User: The target is a host attachment protein from Phenylobacterium, possibly just one domain of it, and the binder is a 63-residue minibinder.

Target sequence: MTVSERTRILVAAGGGARWIERARDHSDPVTLGEMKPPTVHAHQGPPGVSFESATAMRHGTGQHGLADRRRKAFAKELADLLNRQAQKGEYEHLVLAAPPRLLKAIREDLSEGARSRIRAEIPKDLLKVSNHDIKAWLHAPGLL

Starting binder: SFEAARAFALALLREVLAELEGDEDPEDDIEFYLSMFERLGVPPEILEAMREEAREWEERRRQ

The predicted pose of the binder on its target:
């Protein structure tokens, strides 16, 4: 009896994420779960975070601080999920699809076990793309 | 086809460059993403076209 290798597909963007499973038999991919990004407030950090935001704003980088913290927090939750799933043996291959900055942040927090399973990294927001159309992206062999 | 693969890869690069708009020093990030495309298996001829488009994008934003 041959067990097909499972491919886990994470599709994420600033508005949320879902993870999809694709089997080798060309059946349609199935969404296994969804996650909303965590809430990150400007003042939920340690006391004094507002000073840093004001200072960054005077240097023309203030708007980066909150967005960067939100992105990093979400990336950590997603990476923790993928790391646990890899440790439990839930997938043999991993595909990551997310906007460039979120993708980079997720990859930075992946364990070696999860990273070693990466088959593709697609720096694009595919959150609004159907599971059927995601399948077509996986079968774009001219690129891959 | 090669032309379709090239167009697809360049569209992905443009998504990267769009996210980097407004960055003061995008060079290290650009190299990270080009390395990612290389790991993805993008053929060297297409990867070179992507590098050239990234260089042109950097030139335009310095005007």
């Amino acid at each position: 009896m041959t067990v097909s290798e499972r491919t886990r597909i994470l599709v994420a963007a600033g508005g949320g994420a879902r993870w999809i499973e694709r089997a080798r038999d060309h059946s349609d991919p199935v969404t296994l779960g969804e996650m909303k990004p965590p809430t990150v407030h400007a003042h939920q950090g340690p006391p004094g975070v507002s000073f840093e935001s004001a200072t960054a704003m005077r240097h023309g980088t203030g708007q980066h601080g909150l967005a960067d913290r939100r992105r990093k927090a979400f990336a950590k939750e997603l990476a923790d999920l993928l790391n646990r799933q890899a440790q439990k043996g839930e997938y043999e291959h991993l595909v990551l699809a997310a906007p460039p900055r979120l993708l980079k942040a997720i990859r930075e927090d992946l364990s070696e076990g999860a990273r070693s399973r990466i088959r593709a990294e697609i720096p694009k927001d595919l959150l609004k793309v159907s599971n059927h159309d995601i399948k077509a992206w996986l079968h774009a062999p001219g690129l891959l | 086809s090669f032309e379709a693969a090239r167009a697809f890869a360049l569209a992905l690069l443009r998504e990267v460059l769009a996210e980097l708009e407004g960055d003061e020093d995008p060079e290290d990030d650009i190299e990270f993403y080009l390395s990612m495309f290389e790991r993805l298996g993008v053929p060297p001829e297409i990867l070179e076209a992507m590098r050239e488009e990234a260089r042109e994008w950097e030139e335009r934003r310095r005007q």

What does the site look like?

Model: The target offers a helical stretch around Pro100, Arg101, Leu103, Lys104 and Arg107, a strand and loop from Arg119 to Lys124, and a mostly nonpolar patch from Trp137 to Leu143. The binder faces these with its first two helices. All structures and outcomes here come from computation, not from experiment. Each variant is compared with the parent, the best design so far.

User: What happens if the binder takes Ala5 to Ser, Leu12 to Ala and Asp29 to Asn?

Model: Predicted affinity falls sharply, and no reliable pose emerges. In the parent's first helix, Ala5 grazes target Gly142 and Leu12 rests against target Trp137, while Asp29 in the second helix forms a salt bridge with target Lys104. Losing nonpolar bulk and a charge together may be too much.

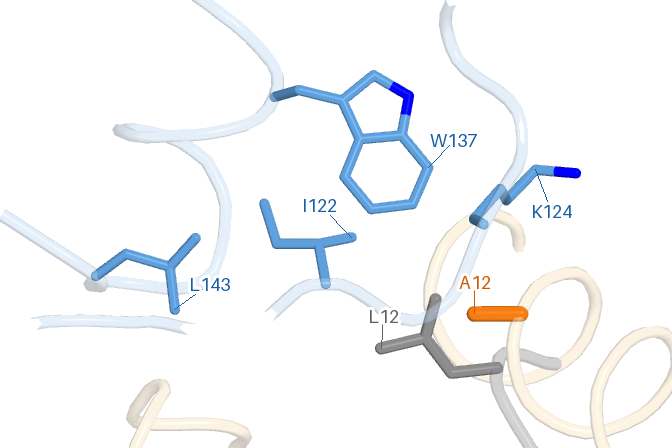
Leu12 to Ala near target Lys124, Trp137 and Leu143, with the old side chain gray, the new one orange and target residues blue. Here and below, any dashes link polar atoms that lie close in one sampled model; the text follows the consensus of the predictions, so the two can differ.

User: What about Glu19 to His, Asp29 to Trp and Tyr33 to Leu?

Model: This variant underperforms badly in silico and cannot be placed with confidence. The parent's Glu19, in the first helix, exchanges backbone hydrogen bonds with target Arg101. Tyr33, in the second, hydrogen bonds to the backbone of target Pro100 and Arg101. Leucine has no hydroxyl for that job, and tryptophan cannot replace Asp29's charge.

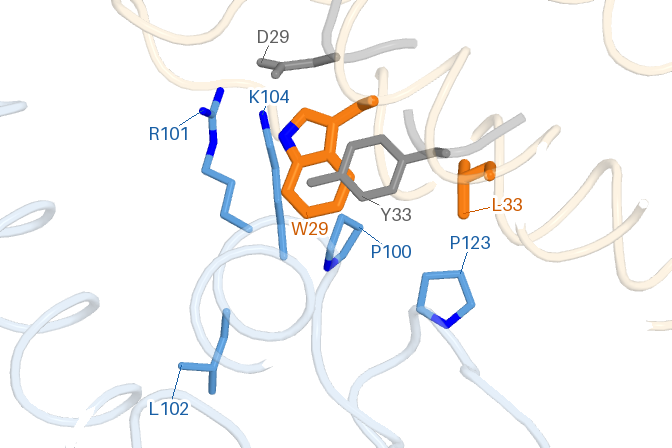
Tyr33 to Leu and Asp29 to Trp, overlaid on the parent's pose near target Pro100, Arg101 and Lys104.

User: And Phe8 to Pro, Met36 to Phe and Leu40 to Met?

Model: They are predicted to impair binding severely, leaving the pose uncertain. In the parent, Phe8 covers target Trp137 and Leu143. Along the second helix, Met36 lies against target Leu103, Glu121 and Pro123, and Leu40 against Ala120 and Leu143. Proline may disrupt the first helix, and a rigid ring may not fit where methionine does.

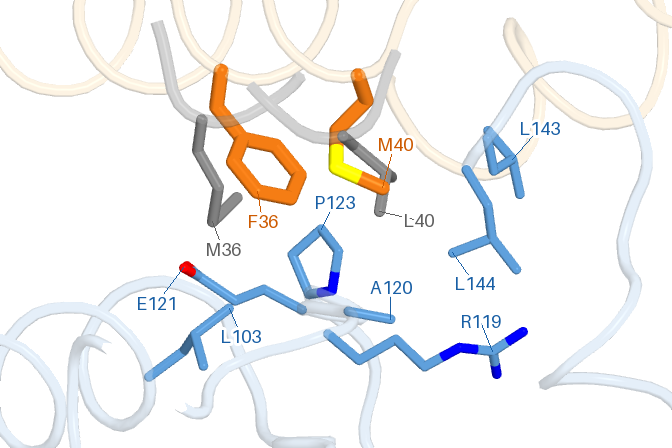
Leu40 to Met and Met36 to Phe near target Leu103, Ala120, Glu121, Pro123 and Leu143.

User: How do Leu12 to Met and Leu40 to Asn fare?

Model: Predicted affinity rises greatly, and this variant becomes the parent. Met12 keeps the contact with target Trp137 and also reaches Lys124. Asn40 trades leucine's nonpolar contacts for a hydrogen bond to the backbone of target Glu121. An amide suits a strand with backbone groups available, though either change could account for the gain.

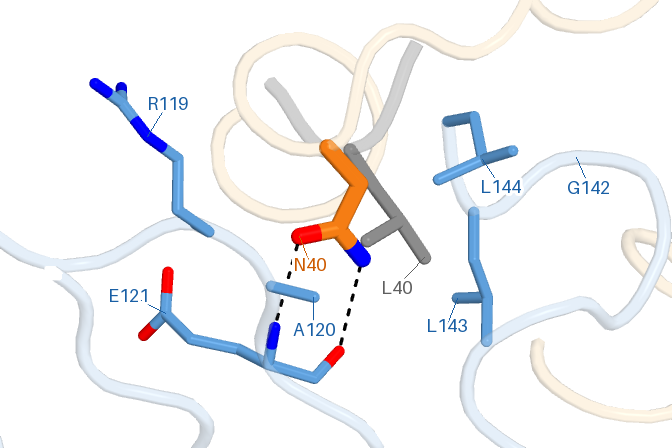
Leu40 to Asn near target Ala120, Glu121 and Leu143.

User: What do Ala4 to Glu, Met36 to Val and Val42 to Thr do?

Model: The variant underperforms the new parent in silico by a wide margin. Glu4, early in the first helix, loses alanine's light touch on target Pro141. The shorter Val36 misses target Leu103, although binder Phe32 picks it up. Thr42, in the loop after the second helix, gains a hydrogen bond to the backbone of target Gly142, but binder Glu19 loses its hydrogen bonding with Arg101.

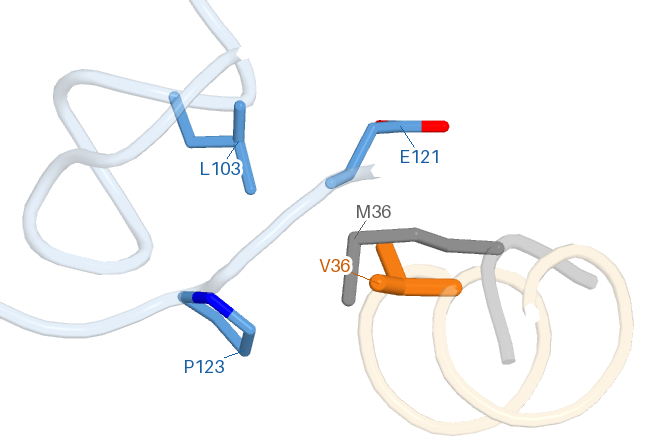
Met36 to Val near target Leu103, Glu121 and Pro123.

User: And just Ala4 to Glu and Met36 to Val?

Model: Predicted affinity still falls, though less steeply, so Thr42 seems to add to the previous loss. Of methionine's target partners, Val36 keeps only Glu121, and binder Tyr33 slips off target Lys104. Valine's shorter reach may contribute, but Glu4 is present too.

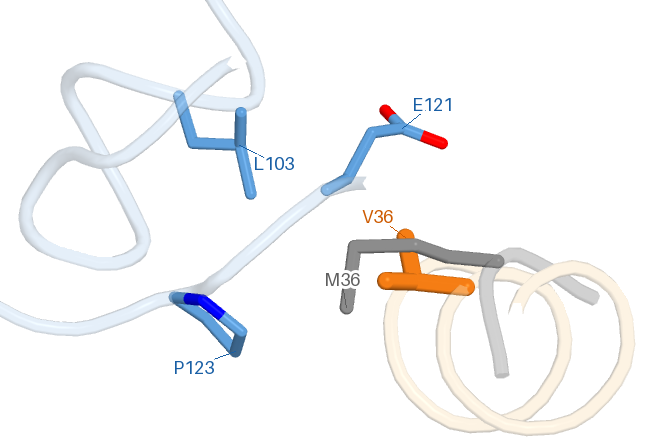
Met36 to Val beside target Leu103, Glu121 and Pro123.

User: What if Ala4 to Glu comes with Asp29 to Thr?

Model: That pair is predicted to impair binding greatly. Glu4 now lies against target Pro141. Thr29 still touches target Lys104 but, being neutral, forms no salt bridge, and binder Met12 loses target Lys124. The missing charge pair is a plausible cost, though it is not isolated.

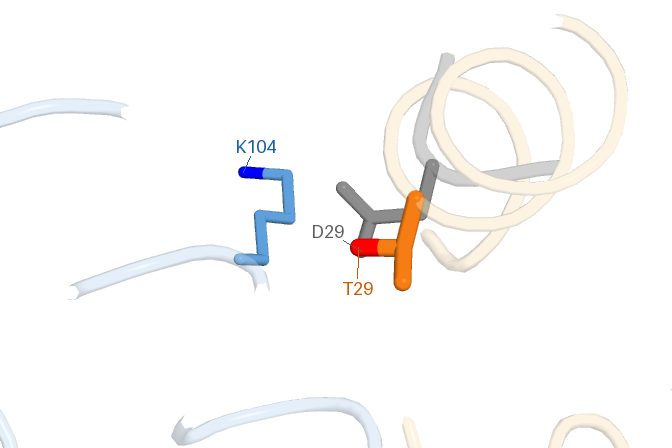
Asp29 to Thr beside target Lys104.

User: What comes of Phe8 to Ile and Val16 to Phe?

Model: Predicted affinity is about level, and the parent stays. The pose shifts, and binder Ile8 and Met12 are no longer against target Trp137. Phe16, in the first helix, keeps valine's contact with target Pro100 but not Pro123. New contacts may compensate: binder Asp29 pairs with Arg101, Phe32 reaches Leu103 and Tyr33 meets Pro123.

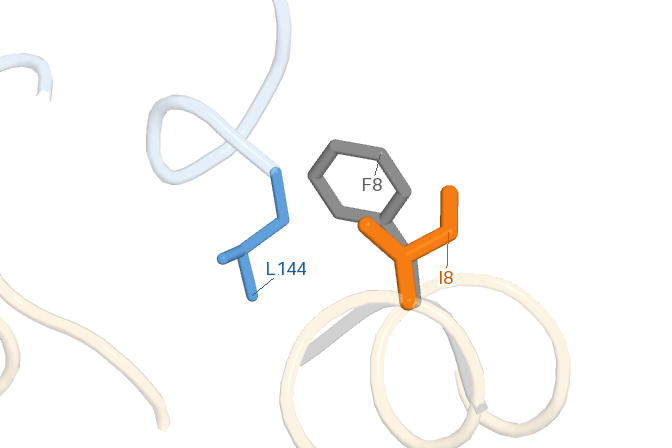
Phe8 to Ile near target Leu144, with the old binder overlaid on the new pose.

User: How about Ala4 to Glu, Arg6 to Lys and Ala9 to Leu?

Model: This variant outperforms the parent in silico and replaces it. All three changes lie in the first helix. Neither Glu4 nor Lys6 holds a lasting target contact, while Leu9 brushes target Gly142, which alanine does not. Binder Glu19 also loses its packing against target Arg101. Leucine might fill space at the interface edge, but the contacts do not really explain the gain.

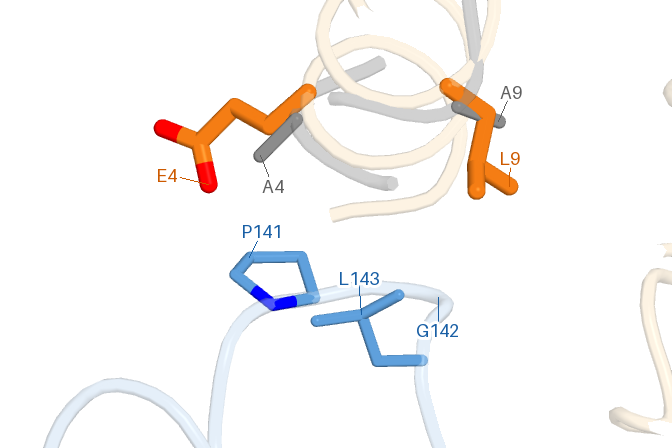
Ala9 to Leu and Ala4 to Glu near target Pro141, Gly142 and Leu143.

User: What follows from Asp29 to Thr, Met36 to Val and Val42 to Thr?

Model: Predicted affinity is essentially unchanged, so the parent is kept. Thr29 gives up the salt bridge to target Lys104 but hydrogen bonds to Arg101, which may offset it. Val36 again misses target Leu103, which binder Phe32 takes up, and Thr42 only skims Gly142, as valine does. The cost of these changes appears to depend on their surroundings.

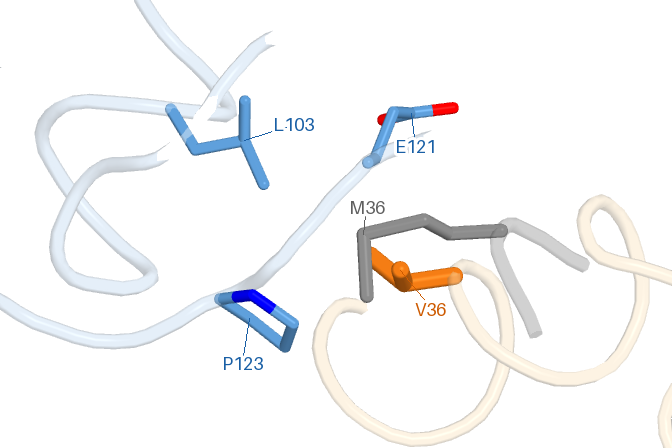
Met36 to Val with target Leu103, Glu121 and Pro123.

User: And Glu15 to Ser, Phe32 to Leu and Val42 to Leu?

Model: A large fall in predicted affinity follows, with no dependable pose. The parent's Glu15, in the first helix, forms a salt bridge with target Lys124 that serine cannot make. Phe32, in the second, lies along target Lys104 and Arg107, whose long, positive side chains may prefer an aromatic face to leucine. The part played by Leu42 is unclear.

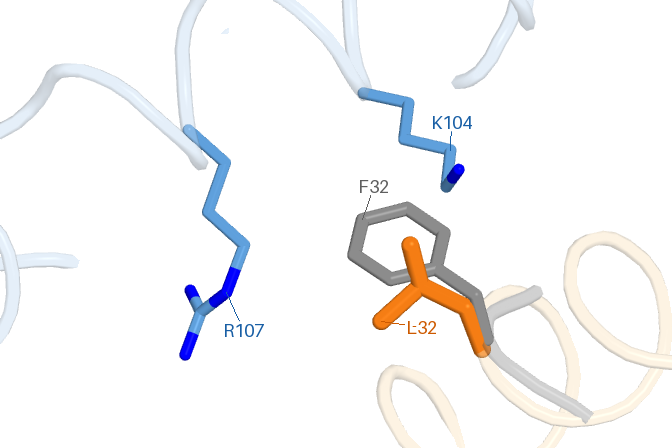
Phe32 to Leu, overlaid on the parent's pose near target Lys104 and Arg107.

User: What about Leu9 to Phe, Glu19 to Lys and Phe37 to Thr?

Model: In silico, the variant underperforms heavily. Phe9 settles against target Gly142 and Leu143, but Lys19 drops glutamate's contacts with Pro100 and Arg101, perhaps repelled by the arginine. Thr37, in the second helix, loses the ring's contact with target Pro123. Binder Met12 also leaves Trp137, and Tyr33 loses its hydrogen bond to Pro100.

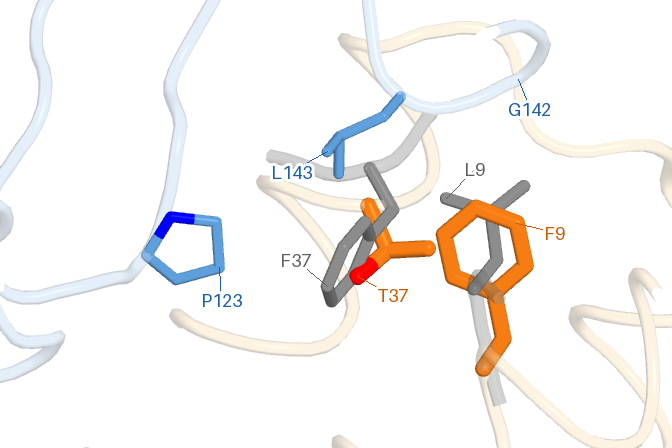
Leu9 to Phe and Phe37 to Thr near target Pro123, Gly142 and Leu143.

User: How do Phe8 to Asp, Glu19 to Gly and Asp29 to Glu compare?

Model: Together they are predicted to impair binding. Asp8 loses the ring's contacts with target Trp137 and Ala140, a nonpolar surface with little to offer a charge. Gly19 keeps the backbone hydrogen bond to target Arg101 but has no side chain to cover Pro100. Glu29 preserves the salt bridge to Lys104, making it the least likely cause.

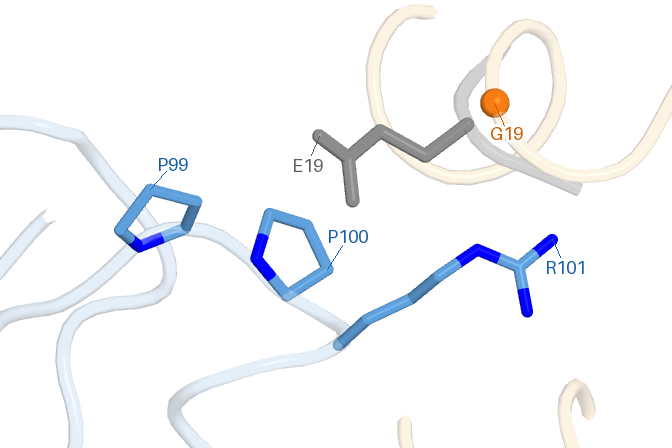
Glu19 to Gly near target Pro99, Pro100 and Arg101.

User: What happens with Phe8 to Val, Phe32 to Pro and Tyr33 to Gln?

Model: Predicted affinity falls. Val8 only grazes target Pro141, Pro32 keeps Lys104 but loses Arg107, and Gln33 makes none of tyrosine's hydrogen bonds to the target backbone. Binder Asp29 loses its salt bridge, and Asp25 comes near the like-charged target Asp68. New backbone hydrogen bonds from binder Leu20 and Asp23 to Arg101 apparently do not compensate.

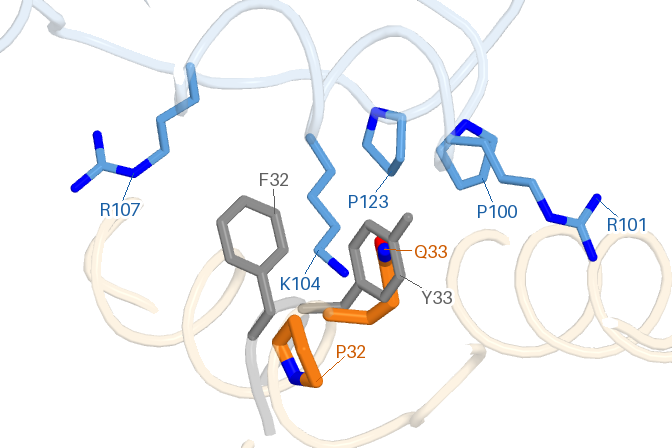
Tyr33 to Gln and Phe32 to Pro near target Pro100, Arg101, Lys104 and Arg107.

User: And Met36 to Val, Pro43 to Glu and Glu58 to Leu?

Model: This variant underperforms markedly in silico. Val36 retains target Glu121 but loses Leu103 and Pro123. Binder positions 43, in a loop, and 58, in the third helix, stay clear of the target before and after. They might affect the binder's fold, since the contacts alone do not explain so large a loss.

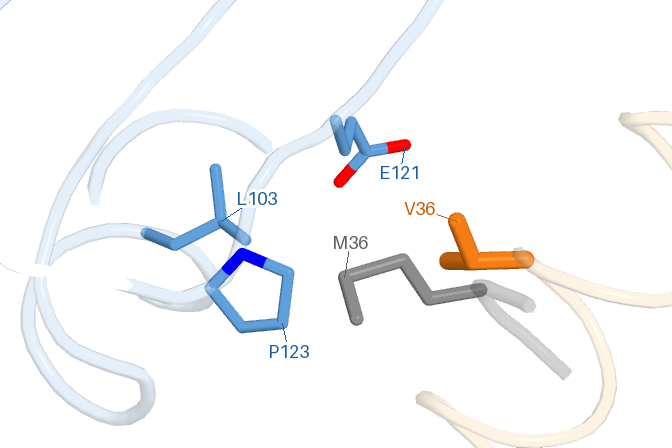
Met36 to Val next to target Leu103, Glu121 and Pro123.

User: What do Glu19 to Gln, Asp23 to Gly and Tyr33 to Arg give?

Model: They are predicted to impair binding severely, and no trustworthy pose is found. The parent's Asp23, in the loop between the first two helices, forms a salt bridge with target Arg101. The variant removes that acid and neighboring Glu19, then puts arginine where tyrosine meets target Pro100 and Lys104. Repulsion from this positive patch is a reasonable inference.

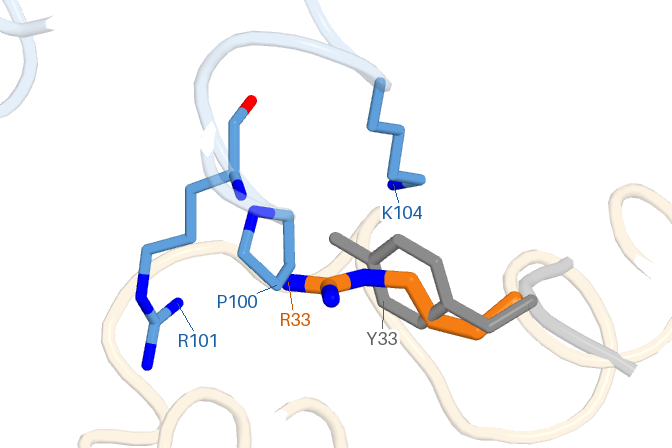
Tyr33 to Arg, overlaid on the parent's pose near target Pro100, Arg101 and Lys104.

User: Which design is best overall?

Model: It is the one carrying Ala4 to Glu, Arg6 to Lys, Ala9 to Leu, Leu12 to Met and Leu40 to Asn. Its predicted affinity is far above the starting design's, and its interface is modelled with confidence.

Final binder: SFEEAKAFLLAMLREVLAELEGDEDPEDDIEFYLSMFERNGVPPEILEAMREEAREWEERRRQ

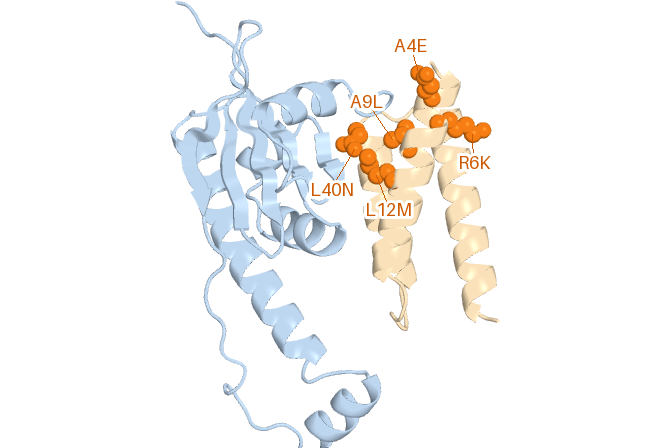
The final complex, with the target pale blue, the binder pale orange and the side chains that differ from the start as orange spheres.

User: What does this target want from a binder?

Model: The predictions favor a nonpolar center bordered by acids, though the changes come in groups and single positions remain uncertain. Binder Phe8 and Met12 cover target Trp137, Val16 and Phe37 meet Pro123, and the long, flexible Met36 reaches Leu103. Aromatic Phe32 lies along target Lys104 and Arg107, while Tyr33 and Asn40 supply hydrogen bonds to the target backbone. Around them, binder Glu15 pairs with target Lys124, Glu19 and Asp23 sit by Arg101, and Asp29 pairs with Lys104.

The predictions disfavor positive charge at binder positions 19 and 33, proline in the contacting helices, and losing Tyr33. Shrinking Phe8 or Met36, or neutralizing Asp29, at best breaks even, and only in variants where other contacts form.